# Editing a minibinder against a NUDIX domain protein

The target is a NUDIX domain-containing protein from Chloroflexota.

Target sequence: MAKQRSIRVGAAGVIIQDGKVLLVKFDDENGPHYNYPGGGHQEGETLRQTAAREVKEETNADVEVGRLLAVVESAPFEVDYIYGSTHFLKLFFECELKPGSVPRLPDKPDPNEVSVEWLPLDKLDQHPVIPGVSKQLAEALSSDTPVYVEDTGEVAQLIKEQK

Starting binder: GDVTKKDVEELRELVKRLREAADKYKEDPTEDNMYAFFDLEEESIDRIKAMAKDAENEEYYAEVLRLNKEATKIMKEFFEVEREVRERERQ

The two are predicted to dock like this:
């Protein structure tokens, strides 16, 4: 019998300034796309600490990590394995830049990371932002209640079909 | 810590096992063979990420990136086969 696979947990930061959100642009075999800065949990840290660490690693930004906005589940079998086989839960936290922090591409970027960009929050649906939860995150930003969202893989599938 | 020559050799062997597991699934597409591939996929991704971050030697860093490209190709090929198997069984 195959052993039960664990769910991996991660965290991302949603950093808003002047009506724009900080995103990381990647350009890989699926084509160019944007992600919220974030990644997988590591031993010895809380998920808030995961968000801050990954934001720093990917964007050089120092942030205050605030409230939970969303938990996004990417179940690989529900998204046709478009992201591979990892079953992921990612917590999205509202974040604020610390004074004097200037986001930029780090000296040692992640593989395929090409830029760090501020995109208008109200125009995110015009960009290939993965996961496709920008509307739910915008709603959570104006609400006191965090949301649970299942990632459908829809944006990733559209990017793959158009290349 | 820094990435050693032995670490790179171990990564090459891991990617070879990933290829072998993908080939085995293509020949015999059972659930057990699928999950065997998934375990190697997860290990490959994790080790490549760690070694790409830690490598200070430029030759070893370049080899890690080359192995990442090879592993990515193997994964893409595997999921093409898996999709065909899944669709065939649905009919």
């Amino acid at each position: 019998m195959a052993k039960q696979r664990s769910i991996r947990v991660g965290a991302a930061g949603v950093i808003i300034q002047d009506g724009k959100v900080l995103l990381v642009k990647f350009d890989d075999e699926n084509g160019p796309h944007y992600n919220y800065p974030g990644g997988g949990h590591q031993e010895g840290e809380t998920l808030r600490q995961t968000a801050a660490r990954e934001v720093k690693e990917e964007t050089n930004a120092d942030v205050e990590v605030g409230r939970l906005l969303a938990v996004v589940e990417s179940a690989p079998f529900e998204v046709d394995y478009i992201y591979g086989s990892t079953h992921f839960l990612k917590l999205f936290f509202e974040c604020e830049l610390k004074p004097g922090s200037v986001p930029r591409l780090p000296d040692k970027p992640d593989p395929n990371e090409v830029s760090v960009e501020w995109l208008p929050l109200d125009k995110l649906d015009q960009h290939p932002v993965i996961p496709g939860v920008s509307k739910q995150l915008a709603e959570a930003l104006s609400s006191d209640t965090p949301v649970y969202v299942e990632d459908t893989g829809e944006v990733a599938q559209l990017i793959k079909e158009q290349k | 810590g820094d990435v050693t020559k032995k670490d790179v050799e171990e990564l090459r062997e891991l990617v070879k096992r990933l290829r072998e597991a993908a080939d085995k699934y293509k020949e015999d597409p059972t659930e057990d063979n699928m999950y065997a591939f998934f375990d190697l996929e997860e290990e490959s991704i994790d080790r490549i990420k760690a070694m790409a971050k830690d490598a200070e030697n430029e030759e070893y860093y370049a080899e890690v990136l080359r192995l990442n490209k090879e592993a990515t190709k193997i994964m893409k090929e595997f999921f093409e086969v898996e999709r065909e198997v899944r669709e065939r069984e649905r009919q």

Every structure and effect reported here comes from computer prediction rather than measurement.

## Around target E29 and Y81

Q: In the binder's third helix, T72 rests against target E29, and E82 against target Y81. Which way do T72Q and E82S move predicted binding?

A: Upward, and this candidate becomes the parent, the best design so far. Q72 only grazes target D28, E29 and N112, while S82 loses contact. Elsewhere, binder I48 meets target P111 and binder N68 hydrogen-bonds to target N112. The binder may sit better overall, but neither edit can be credited alone.

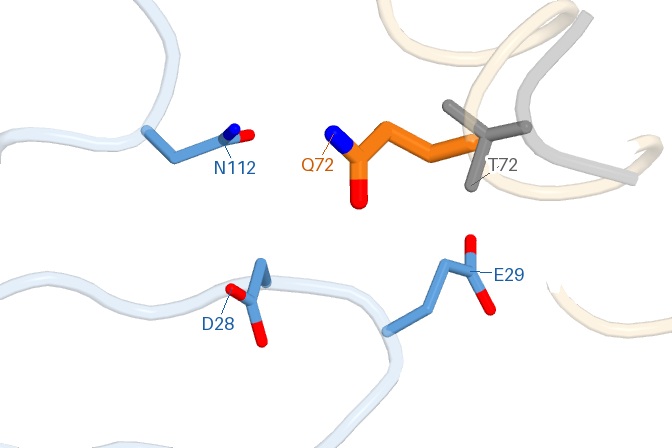
T72Q near target D28, E29 and N112, with the old side chain gray, the new one orange and target residues blue. These views use one predicted model apiece and draw its polar contacts as dashes; only those that persist from model to model count as bonds in the text.

Q: Binder F38, in helix 2, lies against target Y81 and S85. Does F38I improve predicted binding?

A: No, it makes it much worse. I38 keeps only S85, and binder F79 slips off target G84 and S85. A broad, flat ring probably fills this spot better than a branched chain.

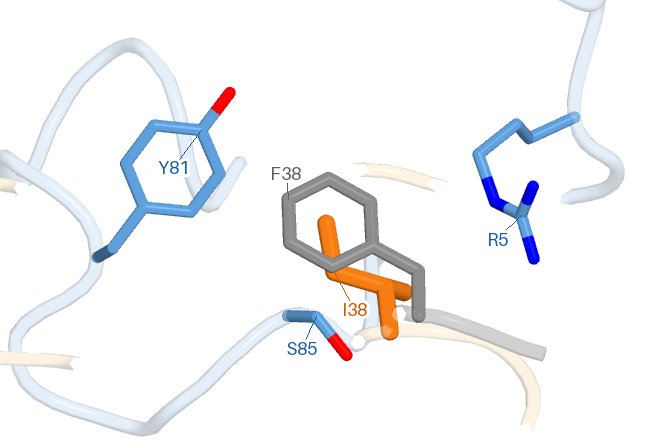
F38I with target R5, Y81 and S85.

## The charged face of helix 2

Q: Binder K53 forms a salt bridge with target E57, close to the like charge of target R53. Binder E58, in helix 3, makes no lasting contact. True or false: K53R with E58P strengthens predicted binding.

A: True, and both edits enter the parent. The arginine bridges to target E54, E58 and D110, and its backbone hydrogen-bonds to target K108. Binder Y61 gains a hydrogen bond to the backbone of target P109, while P58 stays off the interface. Arginine's spread-out charge plausibly suits the acidic cluster, though this pair cannot separate the edits.

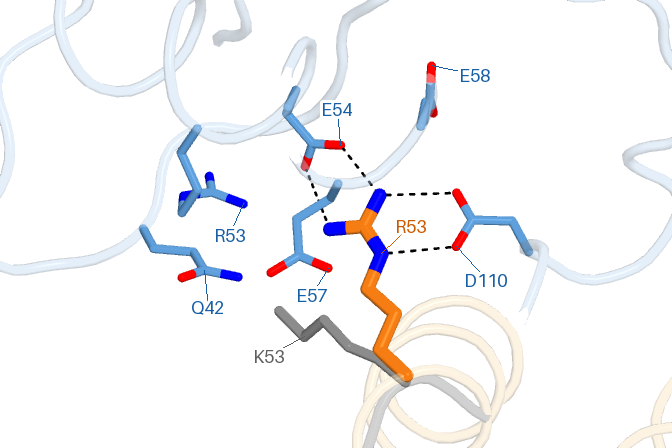
K53R with target R53, E54, E57, E58 and D110.

Q: Binder R53 now holds those three salt bridges. In which direction does R53G shift predicted binding?

A: Downward. Glycine retains only the backbone bond to target K108, and new salt bridges from binder D39 and K49 fail to compensate. The missing charge likely matters, and glycine may also loosen the helix.

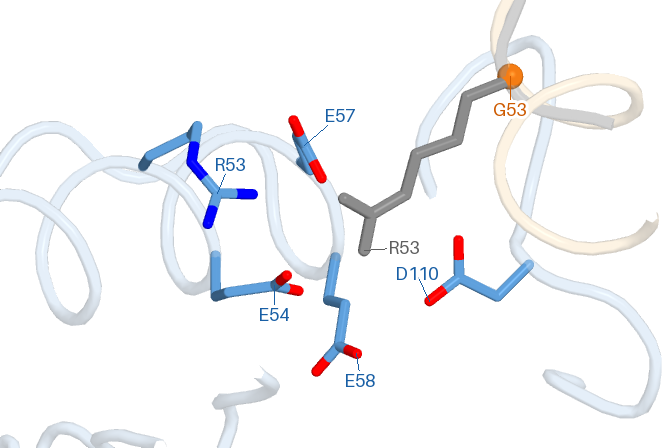
R53G with target R53, E54, E57, E58 and D110.

Q: Binder D39 pairs with target R5, and binder E41 hydrogen-bonds to target S85, including its backbone. Do D39K and E41R improve predicted binding?

A: No, they make it worse. K39 finds no partner, while R41 turns to target E29 and the backbone of target Y83. Placing lysine near target R5 or giving up the S85 bonds could each be responsible.

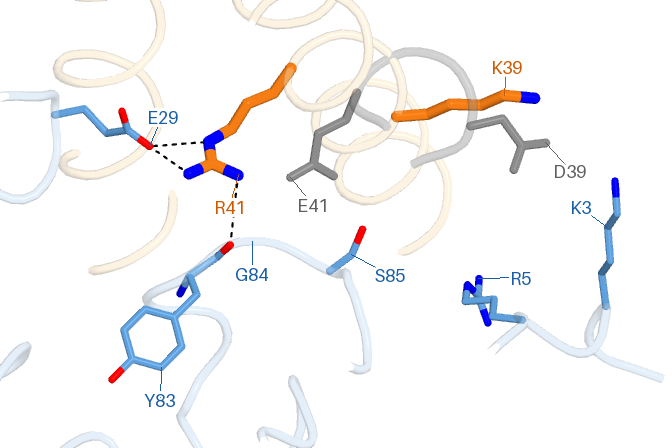
D39K and E41R with target K3, R5, E29, Y83 and S85.

Q: The parent's R53 reaches target E54, E58 and D110. True or false: R53K strengthens predicted binding.

A: False; it weakens. Lysine's only salt bridge is to target E57. Because binder P58 stays in place, this reversal isolates arginine's contribution. Positive charge alone seems insufficient, and the forked tip that engages several acids is the likely advantage.

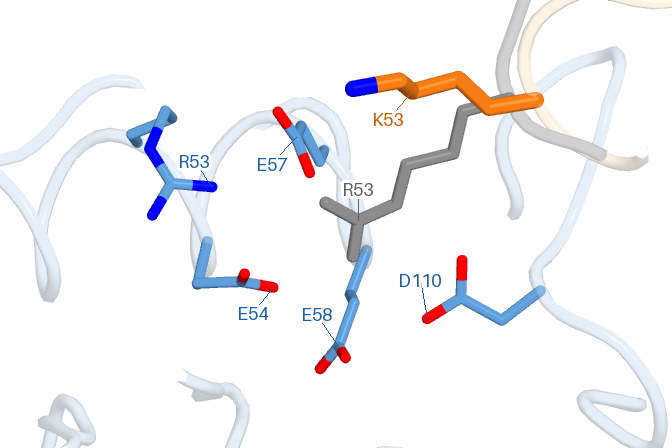
R53K with target R53, E54, E57, E58 and D110.

## The target loop from K108 to N112

Q: Binder Y61, in helix 3, leans on target K108 and hydrogen-bonds to the backbone of target P109. Which way does Y61V move predicted binding?

A: Sharply downward. Valine loses touch with the target, and binder R53 drops its bridges to target E54 and E58. Tyrosine's reach may anchor this whole corner.

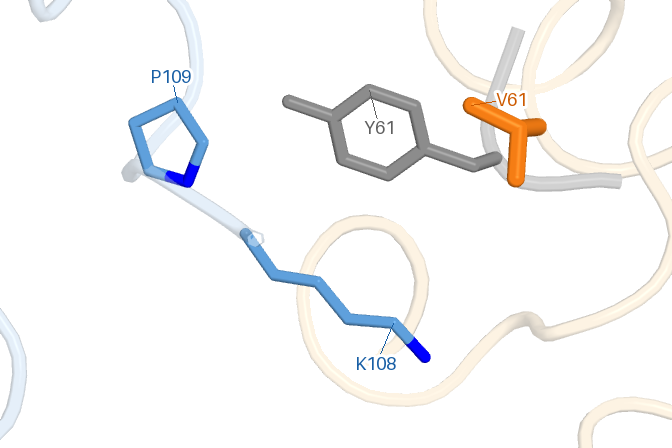
Y61V with target K108 and P109.

Q: Binder N68 touches target P111 and hydrogen-bonds to target N112. Does N68W improve predicted binding?

A: No, it makes it worse. Tryptophan still meets P111 but loses the hydrogen bond, and binder Y61 comes off target K108. A small amide appears to fit this loop better than a bulky ring.

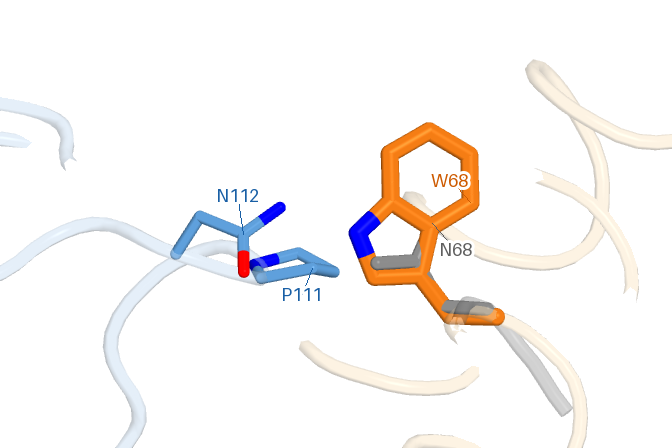
N68W with target P111 and N112.

Q: The parent's Y61 engages target K108 and P109. True or false: Y61M strengthens predicted binding.

A: False; it weakens, though less than with valine. Methionine holds neither contact. Hydrophobic length apparently cannot replace a rigid ring tipped with a hydroxyl.

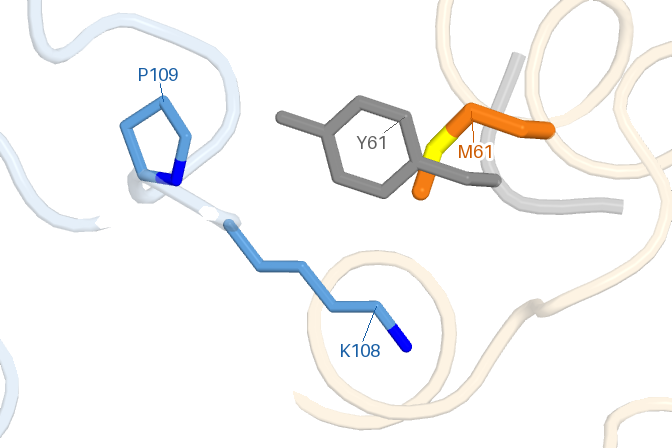
Y61M with target K108 and P109.

Q: Binder D54, at the end of helix 2, only brushes target K108. What direction does predicted binding take with D54N?

A: Upward, so N54 joins the parent. It too merely brushes K108. Farther away, binder I48 regains its contact with target P111, and binder K76 hydrogen-bonds to the backbone of target E29. Removing a negative charge near the target's acidic cluster might help, but the local contacts don't explain the gain.

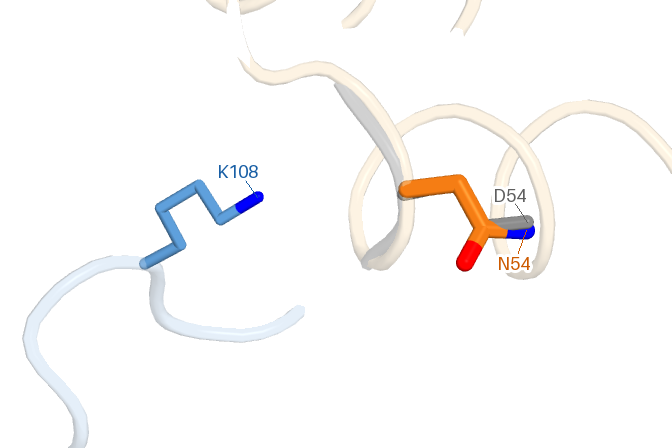
D54N with target K108.

## Helix 3 and the target loop around Y81

Q: Binder M75 has no persistent contact, while binder F79 sits against target Y81 and G84. Do M75Y and F79Y improve predicted binding?

A: No, the pair is roughly neutral, and the parent stands. Y75 remains unengaged. Y79 keeps both contacts and adds a hydrogen bond to the backbone of target S85, but binder K76 loses its bond to target E29, perhaps an even trade.

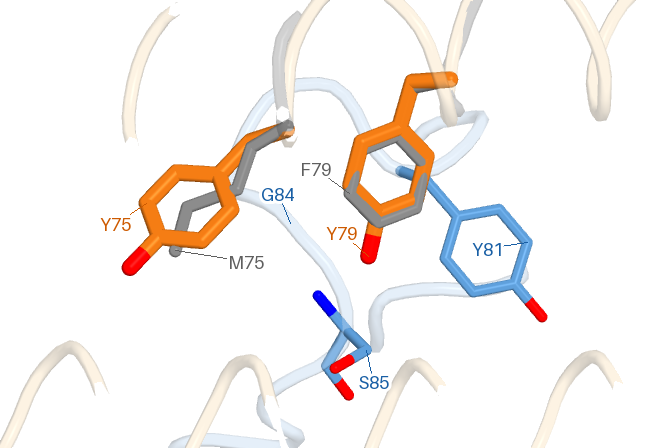
M75Y and F79Y with target Y81, G84 and S85.

Q: Binder Y61 holds target K108 and P109, and binder F79 holds target Y81 and G84. True or false: Y61H with F79H strengthens predicted binding.

A: False; it weakens. H79 preserves its contacts, but H61 makes none, and binder R53 loses its backbone bond to target K108. The earlier results make position 61 the likelier cause, although histidine at 79 may contribute.

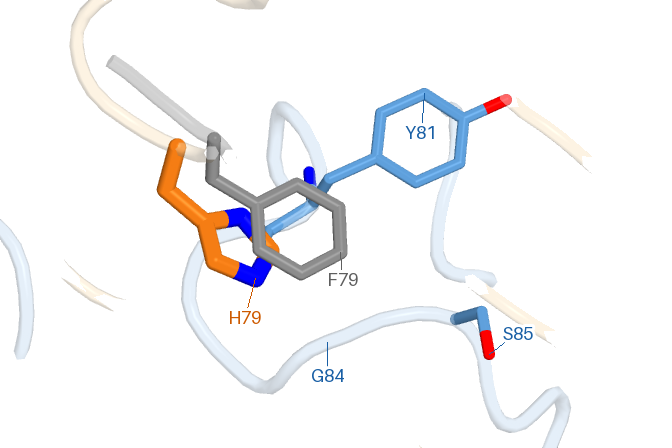
F79H with target Y81, G84 and S85.

Q: Next to binder F79, which touches target Y81 and G84, binder E80 has no regular partner. Which way do F79Y and E80D move predicted binding?

A: Neither way, so neither edit is kept. Y79 again reaches the backbone of target S85, and the bond from binder K76 again disappears. D80 skims target K160, probably too lightly to matter.

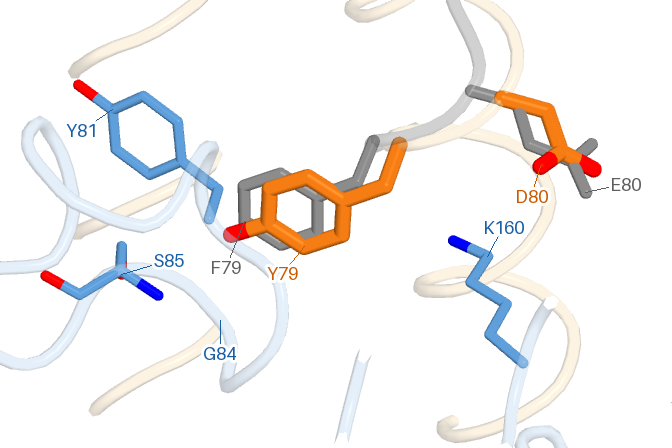
F79Y and E80D with target Y81, G84, S85 and K160.

Q: Binder L65 nestles against target P111, and binder F79 against target Y81 and G84. Do L65F and F79L improve predicted binding?

A: No, they make it worse. F65 still touches P111, while L79 swaps G84 for target I82. Binder Y61 and K76 lose their hydrogen bonds, and binder F38 leaves target R5. Either extra bulk at 65 or the missing ring at 79 could be shifting the fit.

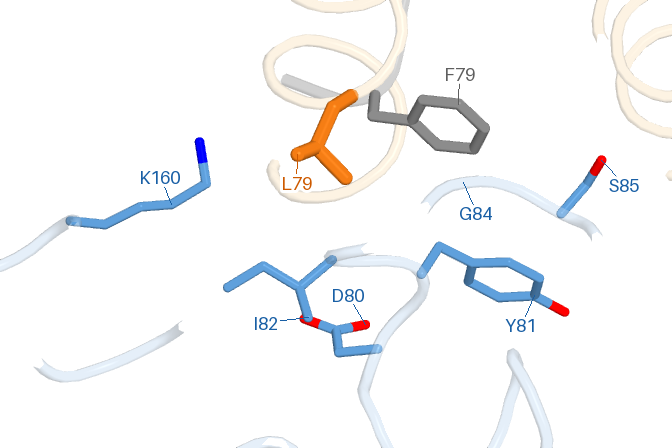
F79L with target D80, Y81, I82 and G84.

Q: Binder F79 contacts target Y81 and G84, whereas binder S82 stays clear of the target. True or false: F79Y with S82L strengthens predicted binding.

A: False; it is essentially unchanged, and the parent stays. Y79 makes its S85 bond, L82 reaches target Y81, and binder R90 pairs with target D80, while the bond from binder K76 is lost. Extra contacts at this end seem to add little.

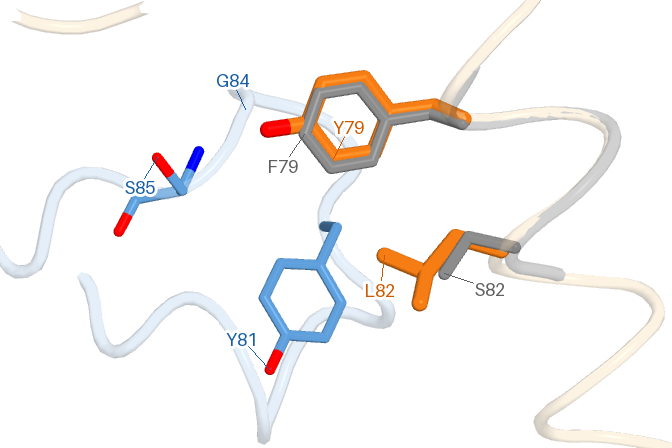
F79Y and S82L with target Y81, G84 and S85.

Q: With binder F79 resting on target Y81 and G84, in which direction does F79Y alone shift predicted binding?

A: There is no real shift, and the parent keeps F79. Tyrosine adds the bond to the backbone of target S85 with no contact lost elsewhere. That bond may only repay the cost of pulling a hydroxyl out of water.

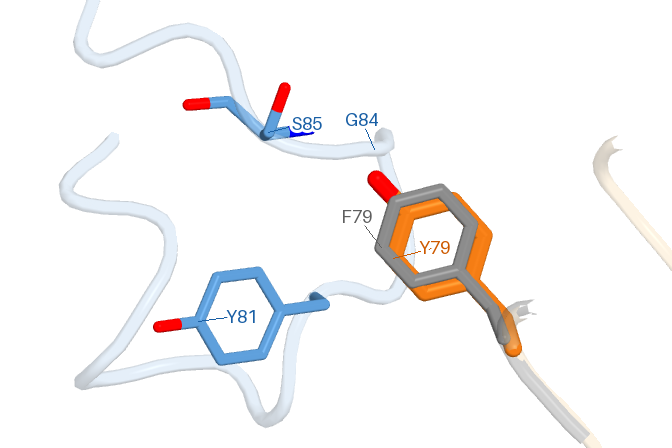
F79Y with target Y81, G84 and S85.

## What this target wants

The best design carries K53R, D54N, E58P, T72Q and E82S. It is predicted to bind far better than the start, with a confidently modelled interface.

Final binder: GDVTKKDVEELRELVKRLREAADKYKEDPTEDNMYAFFDLEEESIDRIKAMARNAENPEYYAEVLRLNKEAQKIMKEFFEVSREVRERERQ

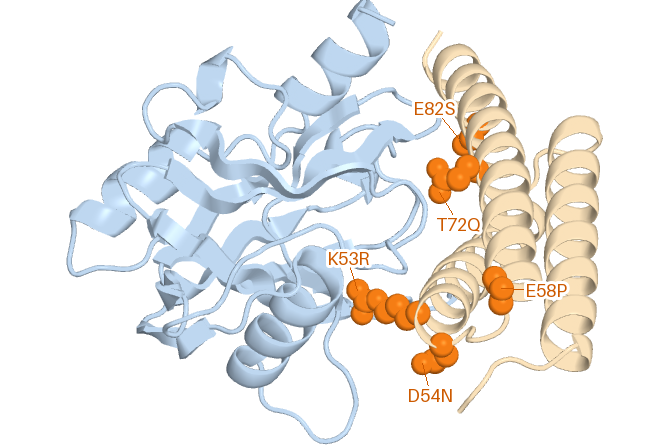
The final complex, with the target pale blue, the binder pale orange and side chains that differ from the start as orange spheres.

The predictions favor two anchors on the binder above all: phenylalanine at 38, against target R5, Y81 and S85, and tyrosine at 61, against target K108 and P109. They also favor arginine at 53, facing target E54, E57, E58 and D110, neutral asparagine over aspartate at 54, and asparagine at 68 to bond with target N112. At 79, phenylalanine and tyrosine serve about equally.

The modelled interface also relies on acidic binder residues D39, E42 and D46 facing target K3, R5 and R8, with binder E41 bonded to target S85. Binder I48, A52 and L65 surround target P111. None of these is tested singly.

The predictions argue against isoleucine at 38, replacing the tyrosine at 61, lysine or glycine at 53, tryptophan at 68, reversing the charges at 39 and 41 together, and combining L65F with F79L.